An arginine sits beside a tyrosine on a helix of the ribosomal processing cysteine protease Prp, offering a positive charge, hydrogen bond donors and a long flank to pack against. Prp, from the Terrabacteria group, is our target, and the binder is a nanobody of 118 residues.

Target sequence: MTTYYIERKTNEALIEVKGHAGCGTSGHDIVCAAISMACQMTANLIDKLDLRYNILDLVCEEGYFRLQVKTDNHVVLGIFDNLEEHLIELHSQYPKYLKMKK

Starting nanobody: QVQLQESGGGLVQAGGSLRLSCAASGSGFRILDMGWYRQAPGKEREFVAAIKSGGGTKYADSVKGRFTISRDNAKNTVYLQMNSLKPEDTAVYYCAVLARRGFETIYWGQGTQVTVSS

The two are predicted to dock like this:
Amino acid sequence: MTTYYIERKTNEALIEVKGHAGCGTSGHDIVCAAISMACQMTANLIDKLDLRYNILDLVCEEGYFRLQVKTDNHVVLGIFDNLEEHLIELHSQYPKYLKMKK
Amino acid sequence: QVQLQESGGGLVQAGGSLRLSCAASGSGFRILDMGWYRQAPGKEREFVAAIKSGGGTKYADSVKGRFTISRDNAKNTVYLQMNSLKPEDTAVYYCAVLARRGFETIYWGQGTQVTVSS
């Protein structure tokens, strides 16, 4: 079981992913692999676009991913929105593997 | 584990200068990218400056020309020379280790207070 939590404020956004997936290789099923890759690609894409200074916090450990970003840069916001959209879809398709934490 | 210790903060009058230091230590820590962030009361943390292991630097627009980041690779220490300080520079300044891969954990120091009086 993996949970994800999203918080949005005026100028920042936060995602936390924890449980069986998040970062690393703790889960071996397709859903865990998809979650872990999506999280890592999201953070890495921000860095590859030379936008890393918009990252306010980043934790990437086995079974845990945390990304906090400034959202006054529209490219960073779009990248963050893309991750959220994919997690929502994975939750819809695999509700036993991924849940939204309120 | 990486450990970061900031020093050099304090009270200074506007127009003055301060030099912050951040010593990095711990197992497996060597030549890494390092940076400074700051957080003023009631504001979000913001990027100030970064220096790559190879010496390349990047600065926030608000500090360009006034602040200089440098490093001593033999001591695993990064410095932030802050000149022409303004009251708007008042904040807690945090040292950070920025891993080579953009999805790896950022390690933070405890912070050092800089207060610029008018």

Numbering is sequential along each chain, not by an antibody scheme. The site includes that helical pair, R52 and Y53, and a strand running from L56 to E61. All structures and outcomes here are computed, and none has been tested by experiment. Each variant is compared with its parent, the best design so far.

## L98→N

Binder L98, in CDR3, packs against target R52. According to the prediction, L98→N makes the binder far worse at holding the target. No reliable pose emerges. The arginine's flank probably needs more nonpolar surface than a small amide offers.

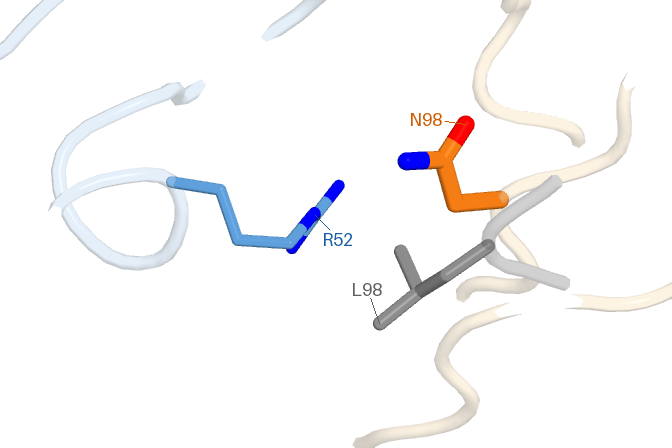
L98→N near target R52, with the old side chain gray, the new one orange and target residues blue. Here and below, any dashes link polar atoms that lie close in one sampled model; the discussion ignores those that don't recur across predictions.

## I106→G

Binder I106, also in CDR3, packs on target L58 and pairs with it backbone to backbone. The predicted outcome of I106→G is a large loss of engagement, with no dependable placement. Glycine removes the packing and adds flexibility, which may unsettle the pairing.

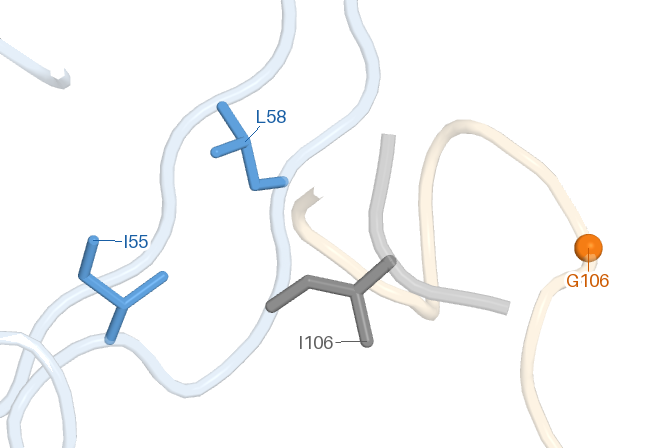
I106→G, laid onto the parent's pose, with target I55 and L58.

## F103→L

The CDR3 ring of F103 rests on target Q40 and N44. Carrying F103→L, the binder forms a far weaker predicted interaction than its parent, and its position is uncertain. Leucine is still hydrophobic, so the ring's broad, flat face may be what counts.

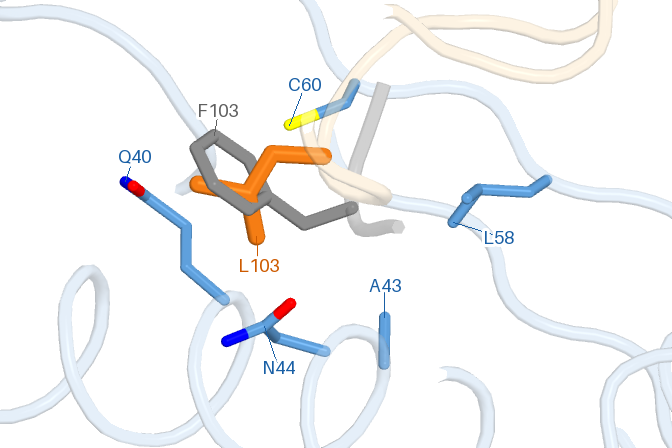
F103→L with target Q40, A43, N44, L58 and C60.

## G102→Y + I106→Y

Binder G102 hydrogen-bonds through its backbone to target N44, while I106 lies against target L58. With both changed to tyrosine, the modelled grip loosens greatly. There is no trustworthy pose to inspect. The rings could crowd the loop, but neither can be blamed individually.

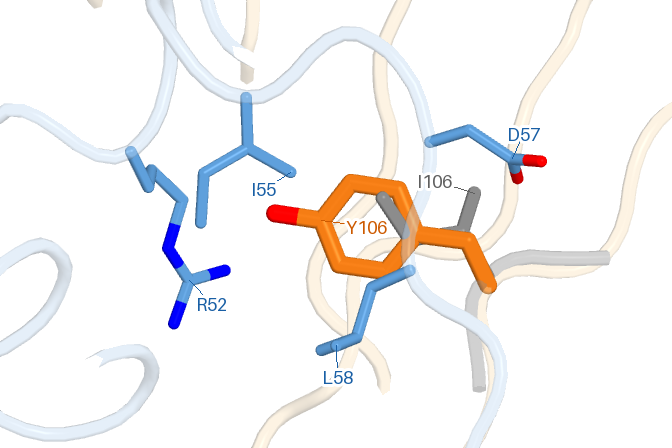
The I106→Y mutation with target R52, I55, D57 and L58.

## A99→E + E104→V

In CDR3, the backbone of A99 bonds to target R52, and E104 only grazes target L58 and C60. Honestly, the A99→E + E104→V mutant looks like a big step backward in the prediction. It finds no convincing pose, so contacts cannot tell us whether the new charge, the branched valine or both are responsible.

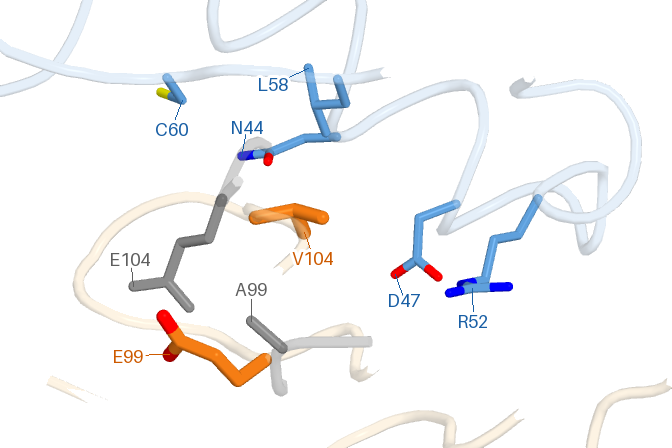
A99→E + E104→V with target N44, D47, R52, L58 and C60.

## G102→L + I106→L

Leucines now replace binder G102, which bonds to target N44, and I106, which packs on target L58. Predicted affinity decreases sharply relative to the parent. The binder has no well-defined placement, and this pair alone cannot separate added bulk at 102 from altered shape at 106.

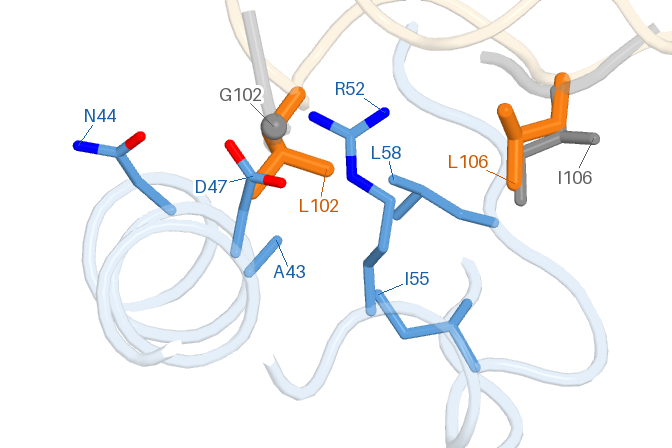
G102→L + I106→L with target A43, N44, D47, R52, I55 and L58.

## I106→L

Here I106, the partner of target L58, becomes leucine on its own. The prediction makes the binder far worse at holding the target, again without a reliable pose. The two residues are isomers, so shape seems to matter: isoleucine branches next to the backbone, which favors an extended strand.

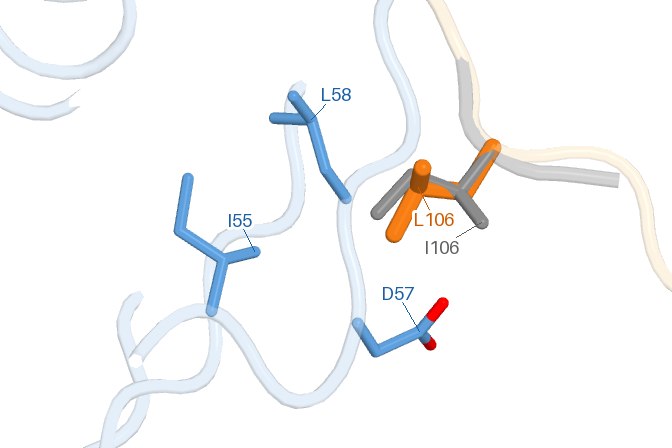
I106→L with target I55, D57 and L58.

## G102→V

Binder G102 reaches target N44 through its backbone alone. The computed outcome of G102→V is a large loss, and no pose can be trusted. In this parent, valine's branch close to the backbone may interfere with the loop's conformation.

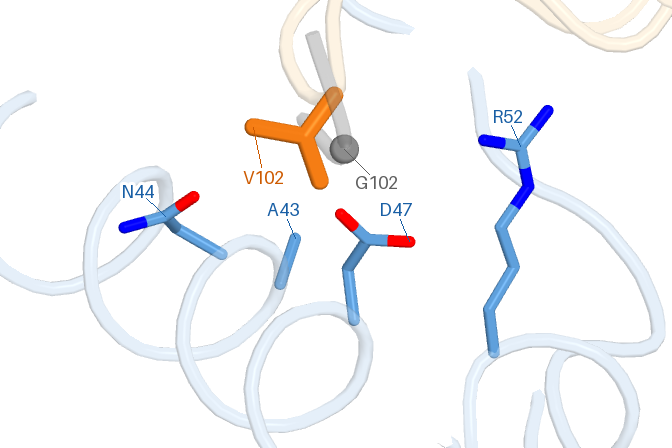
G102→V with target A43, N44, D47 and R52.

## L98→P

We return to binder L98 and its packing on target R52. Carrying L98→P, the binder forms a weaker predicted interaction than the parent. Proline only brushes R52, presumably because its ring folds back onto the backbone and lacks leucine's reach.

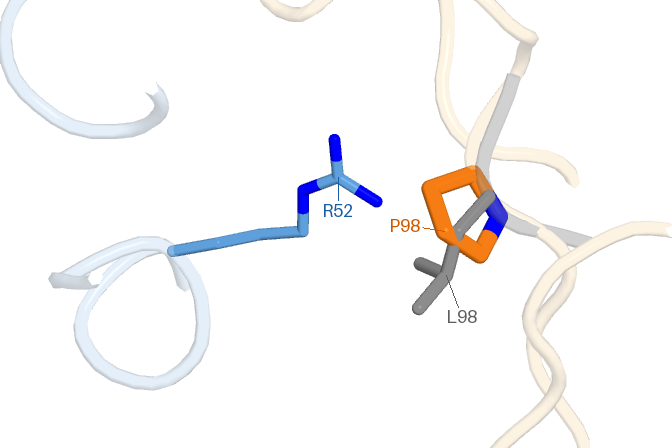
L98→P with target R52.

## I106→T

Threonine replaces binder I106 against target L58, keeping the branch next to the backbone. The predicted grip loosens greatly, and the placement is unresolved. Branching alone is evidently not enough, and isoleucine's larger nonpolar surface probably matters too.

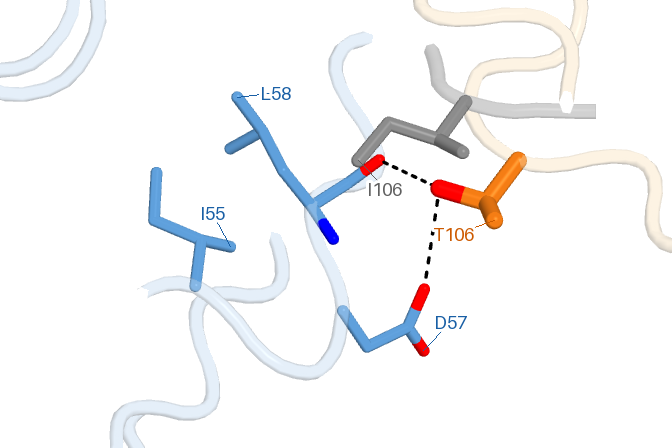
I106→T with target I55, D57 and L58.

## E104→M

Binder E104 makes only glancing contact with target L58 and C60. In the model, the E104→M mutant looks like an improvement, and it becomes the parent.

M104 packs on target A43, N44, D47 and L58. Binder R100 gains a hydrogen bond to N44, while binder T105 loses its packing on target V59. A flexible, uncharged chain probably suits this partly nonpolar patch better than a carboxylate near acidic D47.

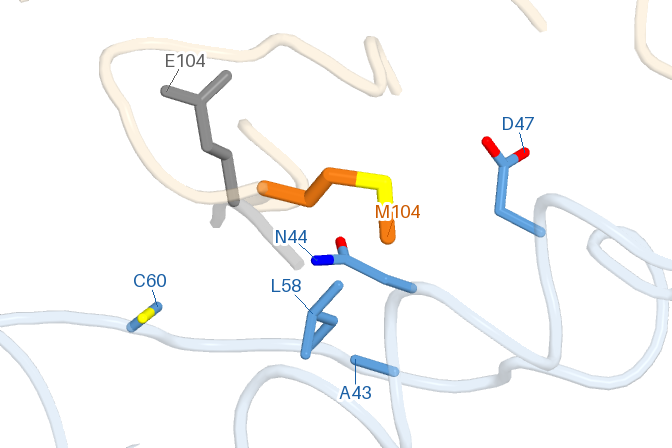
E104→M with target A43, N44, D47, L58 and C60.

## L98→W

Tryptophan replaces binder L98, whose packing partner is target R52. Predicted affinity increases, and L98→W is carried forward.

W98 covers both R52 and Y53, plausibly because a broad indole suits an arginine and an aromatic neighbor. Binder D33 gains a hydrogen bond to Y53, and binder Y37 trades its bond to R52 for one to the Y53 backbone. The R100 bond to target N44 and the M104 packing on target A43 are lost.

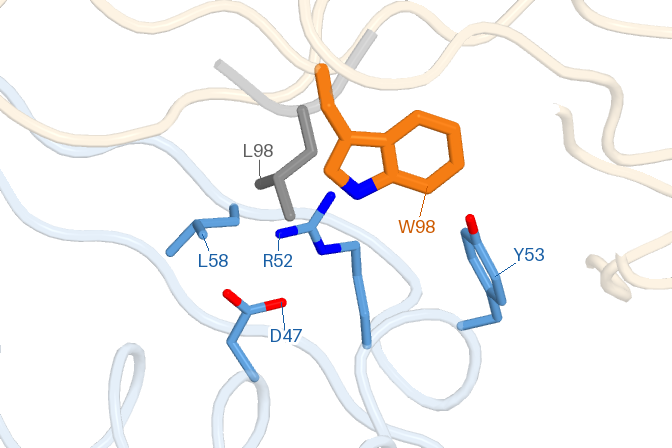
L98→W with target D47, R52, Y53 and L58.

## A50→I

Binder A50, in CDR2, packs on target Y53. According to the prediction, A50→I makes the binder far worse at holding the target.

I50 merely skims R52, and binder D33, Y37 and W98 all lose their interactions with Y53. Binder K52 gains a salt bridge to target D50, and F103 reaches target G24, without making up the loss. The larger side chain likely displaces Y53 from its niche.

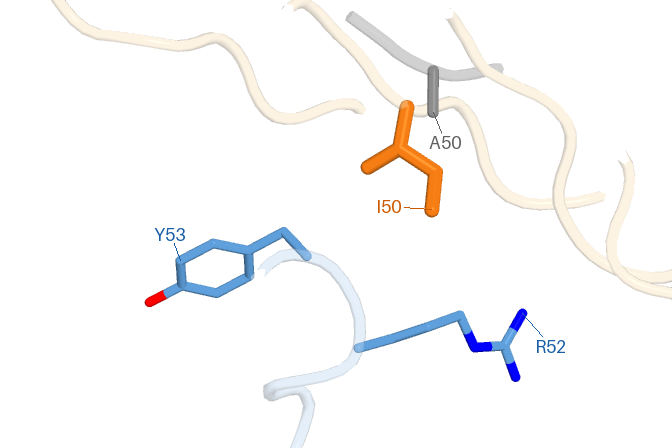
A50→I with target R52 and Y53.

## I106→S

In this parent, binder I106 packs on target D57 and L58 and keeps its backbone pairing with L58. The predicted outcome of I106→S is a loss.

The pairing survives, and serine adds hydrogen bonds to D57 and the L58 backbone. Elsewhere, binder E44 leaves target E12 for a salt bridge with K70, while binder R45 and F103 pack on target L56 and G24, respectively. These gains apparently cannot replace isoleucine's packing.

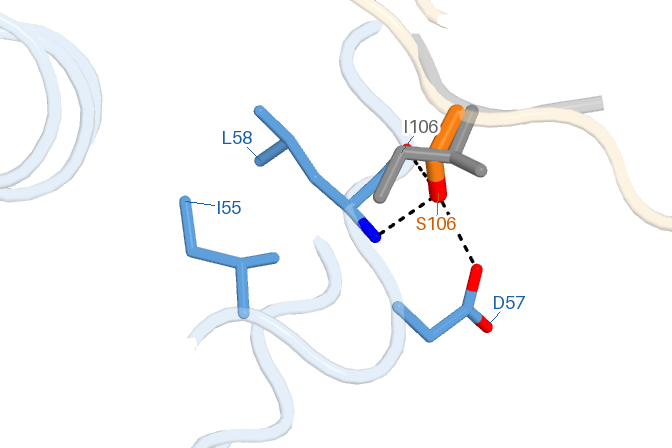
I106→S with target I55, D57 and L58.

## L32→N + G102→R

Binder L32, in CDR1, scarcely meets target R52, and G102 by now has no steady target contact. Carrying L32→N + G102→R, the binder forms a stronger predicted interaction, and this variant becomes the parent.

N32 hydrogen-bonds to R52, while R102 only brushes target E62. Binder F103 gains packing on target C23, G24 and E61. The new bond or a reshaped loop could explain the gain, but neither mutation is tested alone. Position 102, at least in this setting, need not be glycine.

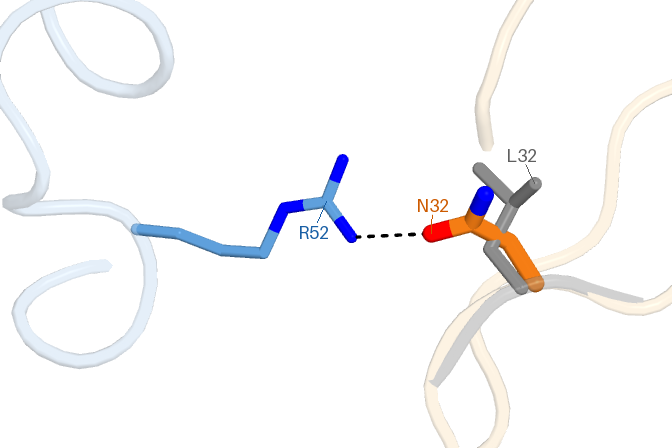
The L32→N mutation with target R52.

## F103→L + M104→F

Binder F103 now packs on target C23, G24, Q40, C60 and E61, while M104 lightly touches target R52, L58 and C60. With F103→L + M104→F, the modelled grip loosens greatly.

L103 packs on Q40, N44 and C60 but misses C23, G24 and E61. F104 packs on target D47 and R52. The earlier F103→L result makes the missing ring at 103 a likely cause, though F104 may contribute.

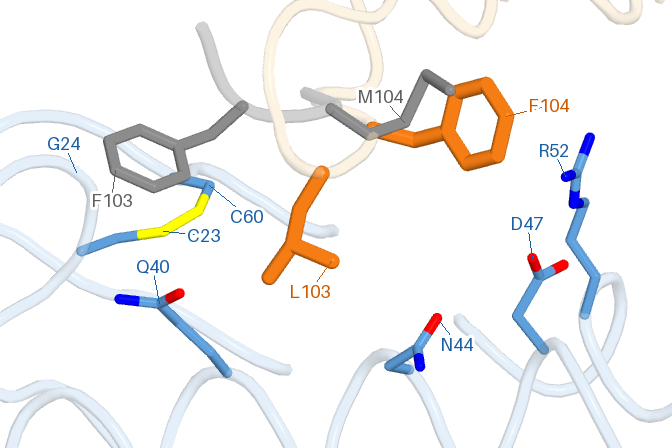
F103→L + M104→F with target C23, G24, Q40, N44, D47, R52 and C60.

## F103→I

Isoleucine replaces binder F103, which spans target C23, G24, Q40, C60 and E61. Honestly, the F103→I mutant looks like a big step backward in the model.

I103 retains C23, Q40 and C60 but loses G24 and E61. Binder R45 and T105 lose their bonds to the target strand's backbone, and T105 leaves V59, although binder E44 gains a salt bridge to target K9. The ring may help hold the wider interface in register.

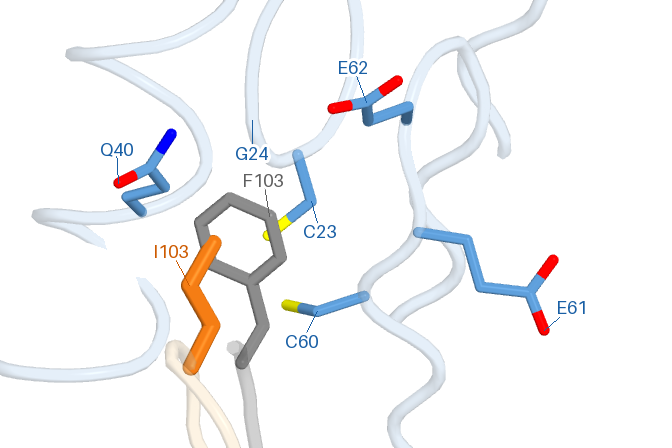
F103→I with target C23, G24, Q40, C60, E61 and E62.

## D33→V

Binder D33, in CDR1, packs on target R52, forms a salt bridge with it and hydrogen-bonds to target Y53. Following D33→V, predicted affinity decreases sharply.

Valine keeps only the packing, and binder N32 also loses its bond to R52. Binder E44 exchanges packing on target E12 for a hydrogen bond to N11. The carboxylate probably organizes the polar network around the helical pair.

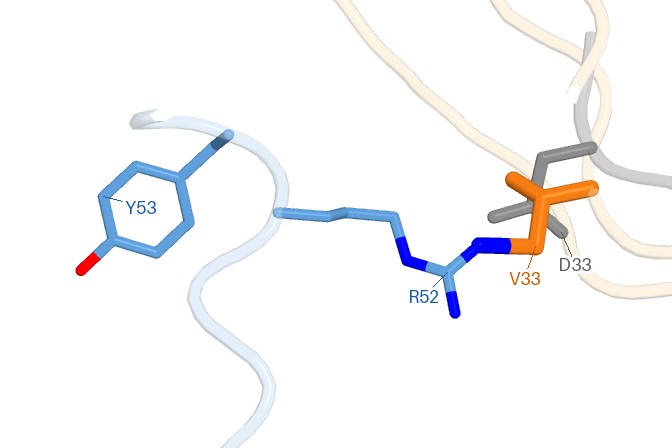
D33→V with target R52 and Y53.

## What the predictions favor

The best design carries L32→N + L98→W + G102→R + E104→M. Its interface is confidently modelled, and its predicted binding is far better than that of the start.

Final nanobody: QVQLQESGGGLVQAGGSLRLSCAASGSGFRINDMGWYRQAPGKEREFVAAIKSGGGTKYADSVKGRFTISRDNAKNTVYLQMNSLKPEDTAVYYCAVWARRRFMTIYWGQGTQVTVSS

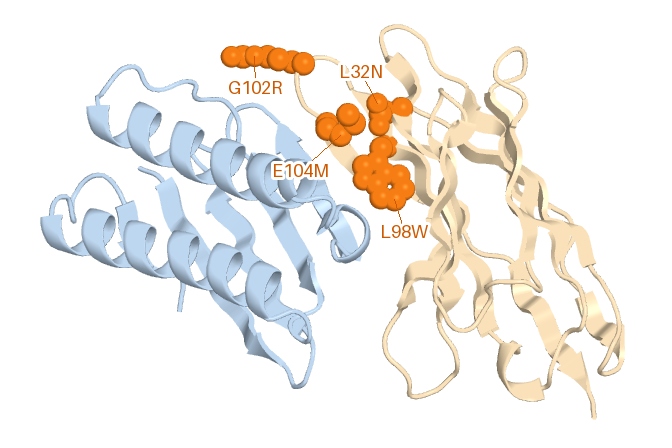
The final complex, with the target pale blue, the binder pale orange and side chains that differ from the start as orange spheres.

Around target R52 and Y53, the predictions favor a large aromatic at binder position 98, an aspartate at 33 and a small residue at 50, with framework F47 and CDR2 K58 also packing on Y53. Asparagine at 32 and arginine at 102 are supported only as a pair.

Along the target strand, they favor isoleucine at binder 106, combining backbone pairing with nonpolar packing. Binder Y37, R45, T105 and W108 add hydrogen bonds from target I55 to C60. Phenylalanine at binder 103 reaches from that strand to Q40 and the C23–G24 loop, and methionine is preferred to glutamate at 104.

The changes to avoid are shrinking binder 98, enlarging 50, removing the carboxylate at 33, putting valine at 102 and exchanging the ring at 103 for an aliphatic chain. At 106, every replacement tried fares worse in the predictions, even one that adds hydrogen bonds.